# Side-chain swaps in a nanobody against UPF0250 protein XCC3453

The target was UPF0250 protein XCC3453 from Xanthomonas campestris pv. campestris.

Target sequence: MEISSDNPDHGFQFPGTFELSAMGTAERGLETELPRLLAATGVELLEESISWKHSSSGKYVSVRIGFRADTREQFDSAHQALREHPEVKWTL

Starting nanobody, numbered sequentially along the chain: QLQLVESGGGLVQAGGSLRLSCTASGSVSLQGWFRQGPGKEREFVAVIDVDDSDTYYVDSVKGRFTISRDNAKNTLYLQMNSLKSEDTAVYYCAAYVDPRSKQPYWGKGTRVTVSS

Computed backbone of the complex, before any changes:
Amino acid sequence: MEISSDNPDHGFQFPGTFELSAMGTAERGLETELPRLLAATGVELLEESISWKHSSSGKYVSVRIGFRADTREQFDSAHQALREHPEVKWTL
Amino acid sequence: QLQLVESGGGLVQAGGSLRLSCTASGSVSLQGWFRQGPGKEREFVAVIDVDDSDTYYVDSVKGRFTISRDNAKNTLYLQMNSLKSEDTAVYYCAAYVDPRSKQPYWGKGTRVTVSS
Repeated sequence: MEISSDNPDHGFQFPGTFELSAMGTAERGLETELPRLLAATGVELLEESISWKHSSSGKYVSVRIGFRADTREQFDSAHQALREHPEVKWTL
Repeated sequence: QLQLVESGGGLVQAGGSLRLSCTASGSVSLQGWFRQGPGKEREFVAVIDVDDSDTYYVDSVKGRFTISRDNAKNTLYLQMNSLKSEDTAVYYCAAYVDPRSKQPYWGKGTRVTVSS
């Protein structure tokens, strides 16, 4: 979510390659589940771009996923799918 | 409705330090700092869990920035040391109130400019 009331996609070109990150509760399988959720929205995952990193005591994991999207609607759908996951706290 | 008020931004020379503050108007559970540099996408900087002080930092600031809280003042801090020109950005405070909430609250941001 953009800090201002708008987040126009004037810098986005479609089709294109994008990256989304999500941070959520560790030991919930997010590293595997979030890429599957993204793929289910119809975007094409860039499998080699998937990575994750844990917080200092391991309570949270941040999962970074690259993907191709053909339209803004596809990108927004992917972003929303991650944001709606009950264990996800932040998305970018 | 939760309000988050940032302060502490300003102009600083490279190598210098700044401390950002974010005071929350109510209880929060997870808080963080994000930033958006000129012409760049917004990026995650650091997060802290209010209950147990578990932290996460982006690699580019690890060892230079420290996130912390004063729970009595309900205030989040970001101590930024060894500042570089690439740290120039608007810094935003964000927080979750309830673990069941799906949307964080955001502050309006505070500008940090690092001059060479």

None of these binders was made or assayed, and all structures and binding effects were computed.

## Trial 1: D54I+P104A

In the starting design, the first reference, binder Asp54 hydrogen-bonded to target Ser55, Ser56, Ser57 and Lys59, while binder Pro104 lay against target Trp90. The predicted consequence of D54I+P104A was preserved binding, and the reference stayed unchanged. The binder shifted, with its Ile54 meeting target Met23 and Ser55 and its Ala104 making no lasting contact. New packing may have offset the lost hydrogen bonds.

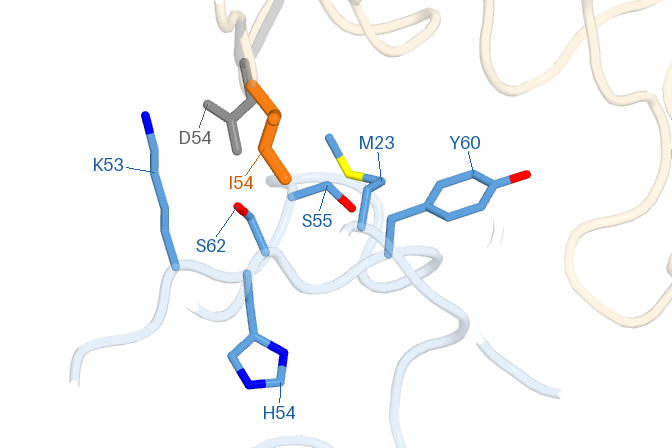
D54I near target Met23 and Ser55, with the old binder laid onto the new pose (old side chain gray, new orange, target blue). Dashes in these pictures mark polar contacts in a single prediction; the text counts only contacts that most of the models share.

## Trial 2: L30I

Binder Leu30 nestled against target Tyr60, Lys89 and Trp90. The L30I form was predicted to grip just as tightly and was not retained. Isoleucine lost target Lys89 but kept both aromatic partners, which apparently sufficed.

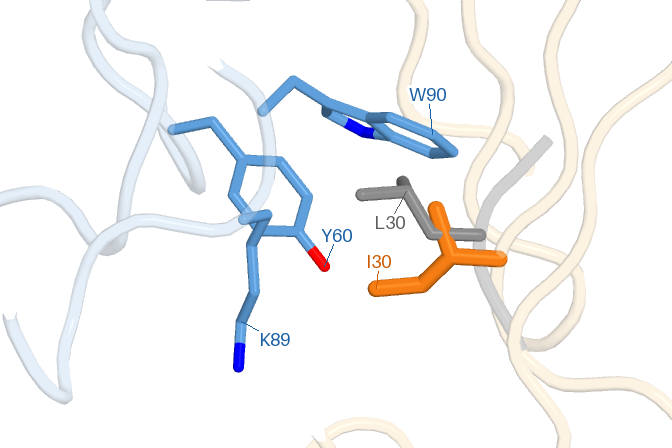
L30I beside target Tyr60, Lys89 and Trp90.

## Trial 3: A94I+K102R

Binder Ala94 grazed target Trp90, and binder Lys102 hydrogen-bonded to the backbone of target Glu84. The computed effect of A94I+K102R was neutral, so the reference stood. Binder Ile94 now pressed on target Trp90, and the arginine bonded to the backbone of target Arg83. Binder Pro104 lost its contact with the tryptophan, perhaps cancelling any gain.

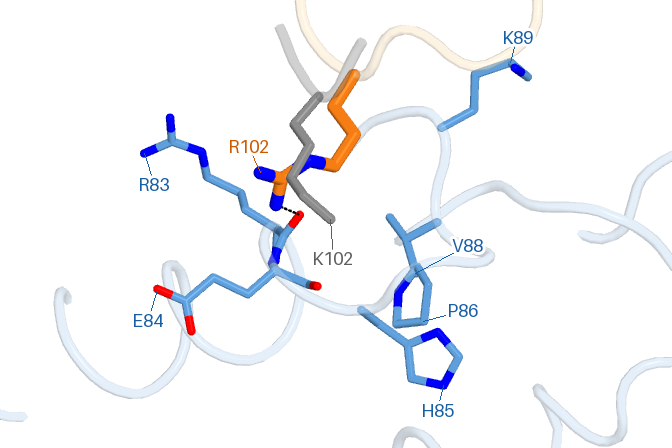
K102R near target Arg83, Glu84 and His85.

## Trial 4: D52N+T55A

Binder Asp52 formed a salt bridge with target Lys59, and binder Thr55 bonded to target Ser56 through backbone and side chain. In predicted binding, D52N+T55A was a step backward and was discarded. The variant could not be placed reliably. Losing the charge, the hydroxyl or both may have loosened its hold on this target loop.

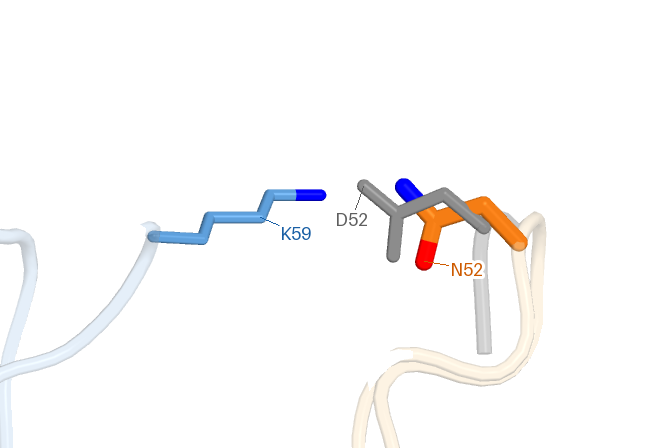
D52N beside target Lys59, with the variant laid onto the earlier design's pose.

## Trial 5: Y96N

Binder Tyr96 rested on target Lys89 and Trp90 and hydrogen-bonded to the lysine's backbone. Compared with the reference, Y96N was predicted to preserve affinity, and it was not adopted in this trial. Asparagine kept only the tryptophan contact, suggesting that the tyrosine ring and its hydrogen bond were dispensable.

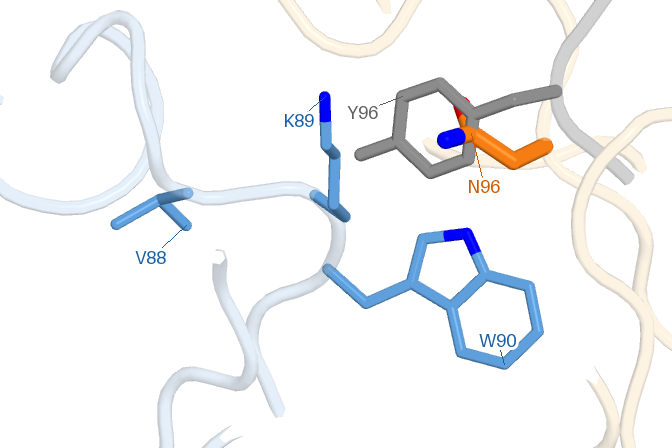
Y96N near target Val88, Lys89 and Trp90.

## Trial 6: D52T+T55I

These swaps again replaced binder Asp52 and Thr55, the partners of target Lys59 and Ser56. Their modelled consequence was weakened binding, and neither was kept. No dependable pose emerged. As in trial 4, a charge and a hydroxyl disappeared together, so neither swap could be blamed alone.

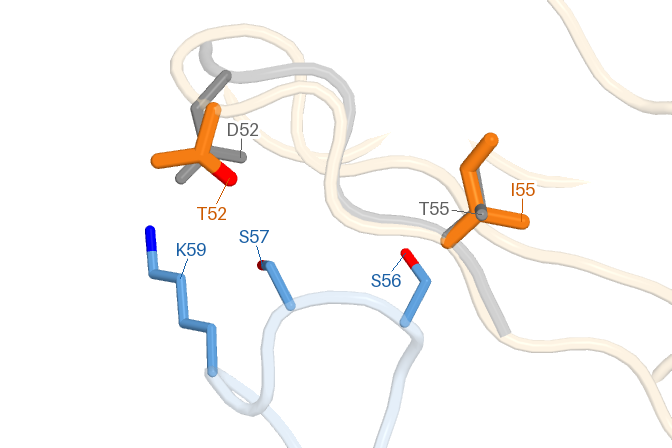
D52T+T55I beside target Ser56, Ser57 and Lys59.

## Trial 7: V50T+S53G

Binder Val50 and Ser53 had no persistent contact with the target. The V50T+S53G form was expected to hold as tightly as the reference, which remained in place. Neither new residue engaged the target, probably explaining the tolerance.

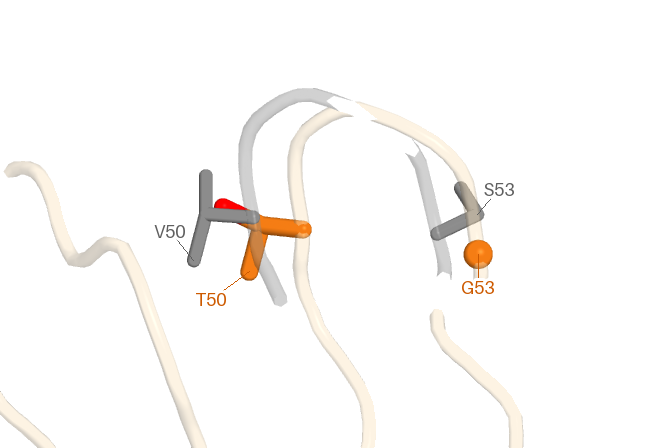
V50T+S53G, with no target residue close enough to be drawn.

## Trial 8: A95V

Binder Ala95 only brushed target Trp90. The predicted effect of A95V was neutral, and it was set aside. Valine's contact was equally marginal, so its extra methyl groups seemingly covered little target surface.

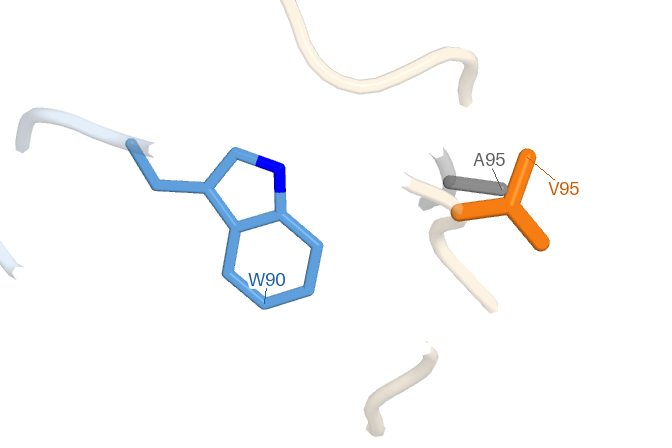
A95V near target Trp90.

## Trial 9: L30V+G32R

Binder Leu30 touched target Tyr60, Lys89 and Trp90, while binder Gly32 scarcely reached the tryptophan. In modelled binding, L30V+G32R fell behind the reference and was dropped. Its position on the target was uncertain. Valine's shorter reach or crowding by arginine could have been responsible.

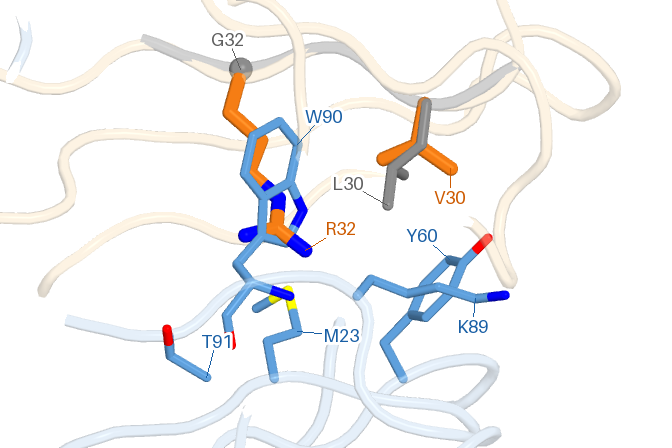
L30V+G32R near target Tyr60, Lys89 and Trp90, with the variant laid onto the earlier design's pose.

## Trial 10: D52E+K102R

Both swaps kept their charge, replacing binder Asp52, paired with target Lys59, and binder Lys102, bonded to target Glu84. The computed consequence was preserved binding, leaving the reference unchanged. Arginine maintained the backbone hydrogen bond, but glutamate lost the salt bridge, which therefore appeared inessential.

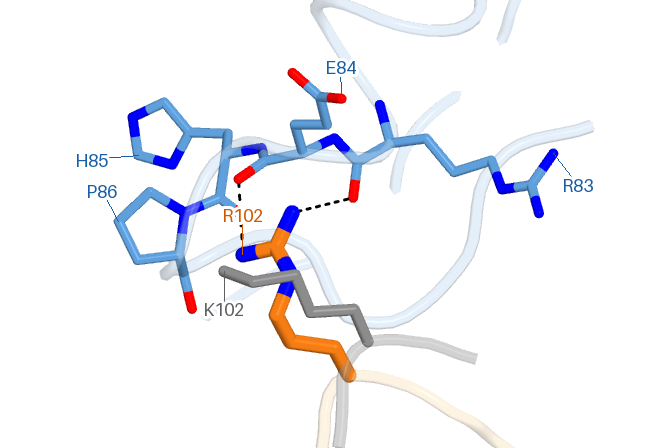
K102R beside target Arg83, Glu84, His85 and Pro86.

## Trial 11: K102S

This swap shortened binder Lys102, which reached the backbone of target Glu84. The K102S form was predicted to grip equally well and was not carried forward. Serine made no stable contact, suggesting that the lysine's hydrogen bond contributed little.

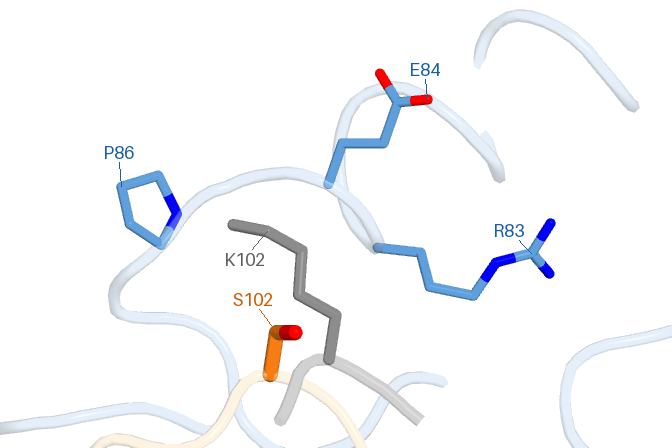
K102S near target Arg83, Glu84 and Pro86.

## Trial 12: L30V

Binder Leu30, the neighbor of target Tyr60, Lys89 and Trp90, was now shortened on its own. The computed effect was unfavorable for binding, and leucine stayed. No reliable pose was obtained. Since isoleucine, also branched near the backbone, had been tolerated, valine's smaller size was the likelier problem.

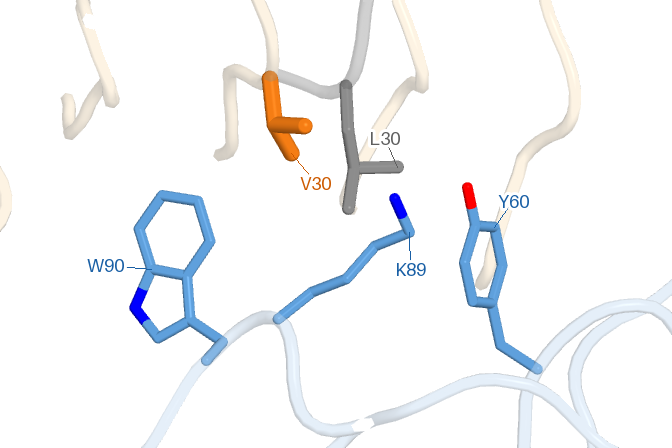
L30V beside target Tyr60, Lys89 and Trp90.

## Trial 13: D54N+Y96F

Binder Asp54 bonded to the target's serine-rich loop, and binder Tyr96 to the backbone of target Lys89. For predicted binding, D54N+Y96F was a setback and was rejected. The complex could not be modelled with confidence. Because Y96N had shed its hydrogen bond harmlessly, suspicion fell on the lost carboxylate, although D54N was not isolated.

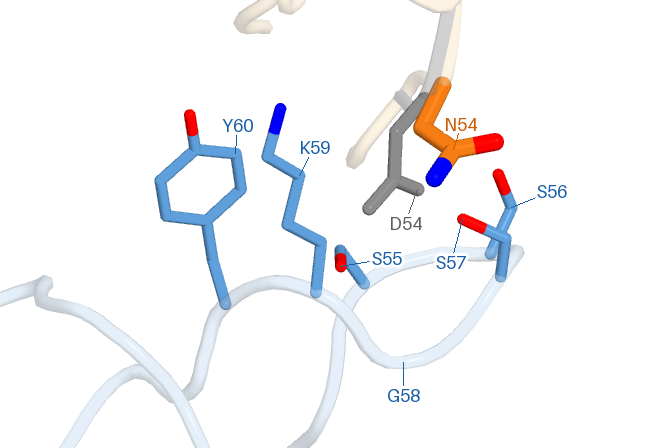
D54N beside target Ser55 through Tyr60, with the variant laid onto the earlier design's pose.

## Trial 14: G32Y+V47A

Binder Gly32 lay at the fringe of target Trp90, and binder Val47 sat against target Met23 and Trp90. Relative to the reference, G32Y+V47A was predicted to reduce affinity and was not kept. The variant had no convincing placement. Tyrosine may have crowded the interface, or alanine may have left a hydrophobic gap.

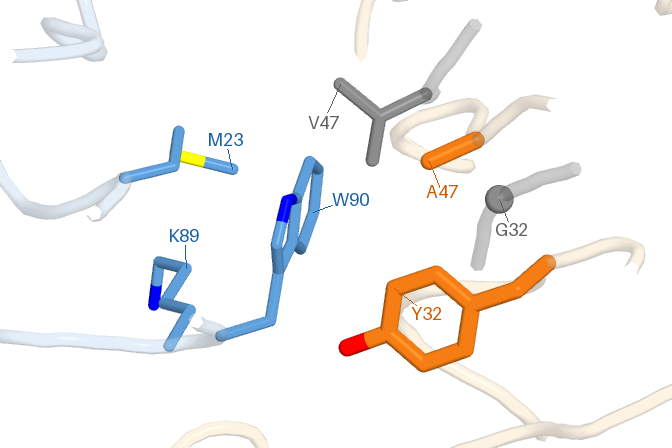
G32Y+V47A near target Met23, Lys89 and Trp90.

## Trial 15: P104L

Binder Pro104 leaned on target Trp90. The predicted consequence of P104L was strengthened binding, and this variant became the reference. Leucine kept the tryptophan contact, binder Lys102 bonded to the backbones of target Arg83 and His85, and binder Asp59 paired with target Arg64, although some packing elsewhere was lost. A larger hydrophobic side chain, or a loop freed from proline's constraint, may have improved the fit.

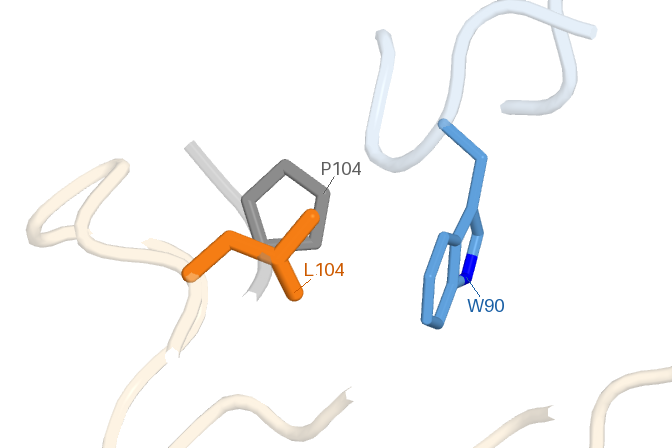
P104L beside target Trp90.

## Trial 16: D52W

In the new reference, binder Asp52 still paired with target Lys59. The D52W form was predicted to grip less tightly and was discarded. Tryptophan found no steady partner, binder Asp51 took over the lysine, and binder Asp59 lost target Arg64. Since D52E had given up the same Lys59 bridge without evident cost, bulk was a plausible cause.

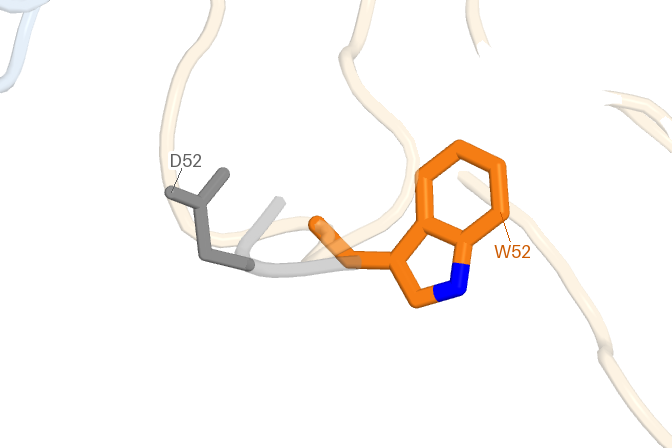
D52W, with the old binder laid onto the new pose and no target residue close enough to be drawn.

## Trial 17: Q31M+Y96N

Binder Gln31 skimmed target Trp90, while binder Tyr96 touched and hydrogen-bonded to target Lys89. In computed binding, Q31M+Y96N improved on the reference, and both swaps were carried forward with P104L. The new residues only grazed target Trp90, but binder Phe44, Asp54 and Tyr56 gained packing against target Trp90, Ser55 and Leu92, respectively. The benefit seemed indirect and could not be assigned to either swap, since Y96N alone had been tried only in the starting design.

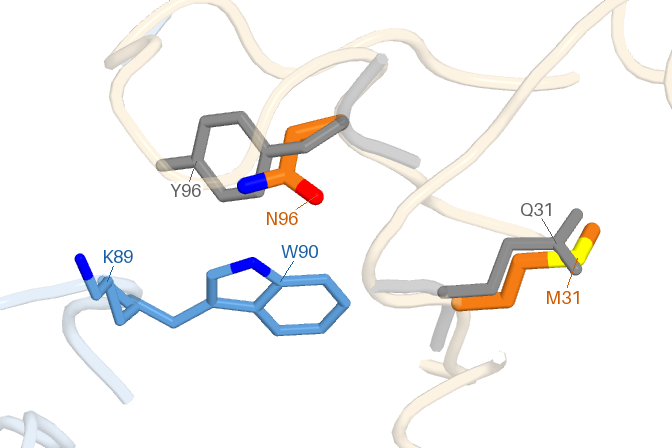
Q31M+Y96N near target Lys89 and Trp90.

## Trial 18: V47T+L104D

Binder Val47 contacted target Met23 and Trp90, and binder Leu104 shared the tryptophan. Compared with the reference, V47T+L104D was predicted to reduce affinity sharply and was rejected. Both new residues kept those partners, while binder Tyr56 lost its hydrogen bond to target Ser62 and its contact with target Leu92. Placing a hydroxyl and a charge against nonpolar surface probably carried a desolvation cost, though their shares were unresolved.

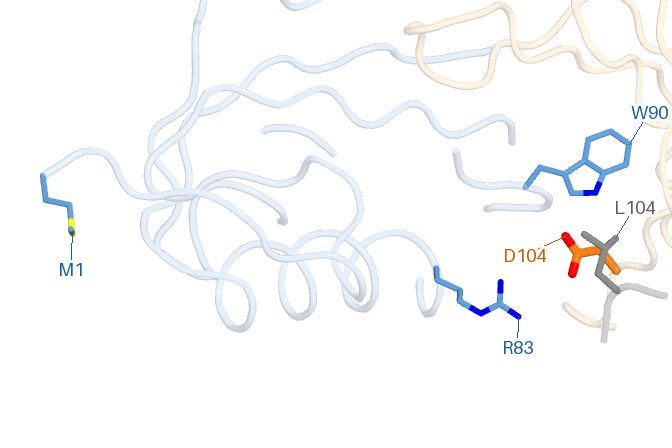
L104D near target Met1, Arg83 and Trp90.

## Trial 19: D54S

Binder Asp54 bonded to the side chains of target Ser55, Ser56 and Ser57 and the backbones of target Ser56, Ser57 and Lys59. The predicted effect of D54S was strongly unfavorable, and aspartate stayed. Serine kept bonds only to target Ser55 and Ser57. A lone hydroxyl apparently could not replace a carboxylate accepting hydrogen bonds from around the loop, and it gained none of the packing seen with isoleucine in trial 1.

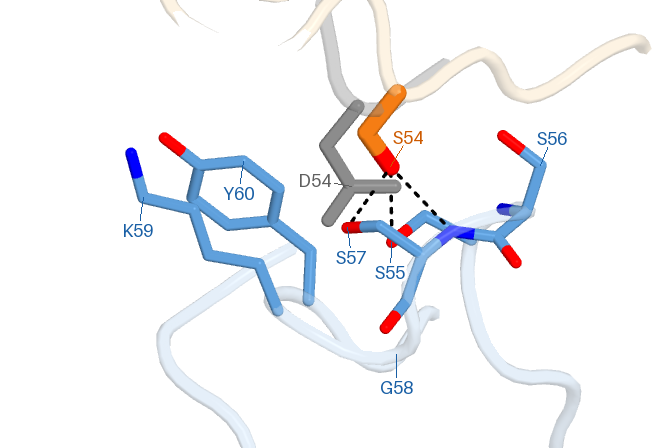
D54S beside target Ser55, Ser56, Ser57 and Lys59.

## The final design: Q31M+Y96N+P104L

The best design was the reference established in trial 17. It was predicted to bind far better than the starting nanobody, with moderate confidence in the modelled interface.

Final sequence: QLQLVESGGGLVQAGGSLRLSCTASGSVSLMGWFRQGPGKEREFVAVIDVDDSDTYYVDSVKGRFTISRDNAKNTLYLQMNSLKSEDTAVYYCAANVDPRSKQLYWGKGTRVTVSS

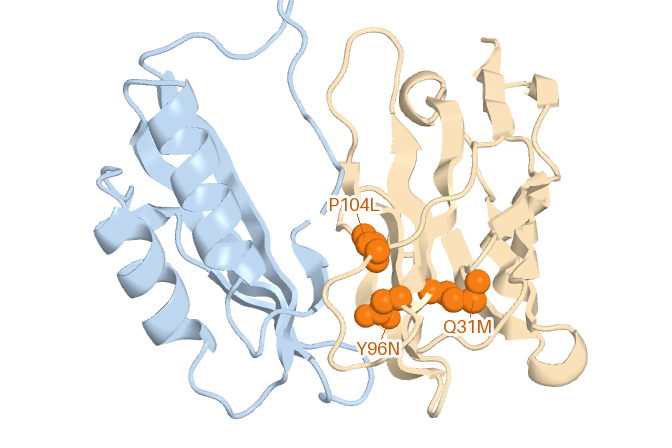
The final complex, with the target pale blue, the binder pale orange and the side chains changed by Q31M+Y96N+P104L as orange spheres.

## What the target wants from a binder

The predictions favored hydrophobic cover over target Trp90 and nearby Met23, Tyr60 and Leu92, supplied by binder Leu30, Phe34, Phe44, Val47 and Leu104. Binder position 30 suited leucine or isoleucine, and position 104 favored leucine over proline. Binder Met31 and Asn96 helped as a pair despite little direct contact.

At the target loop from Ser55 to Tyr60, the predictions favored polar partners, above all binder Asp54, accompanied by Asp49, Asp52 and Thr55. Isoleucine at 54 was tolerated alongside P104A, but in a shifted pose. Binder positions 50, 53, 94, 95 and 102 accepted the swaps tried without gain.

The predictions argued against valine at binder position 30, tryptophan at 52 and especially serine at 54. On the evidence of paired swaps only, they also disfavored bulk at 32, asparagine at 54, loss of the hydroxyl at 55, a smaller or more polar residue at 47, and a negative charge at 104 against target Trp90.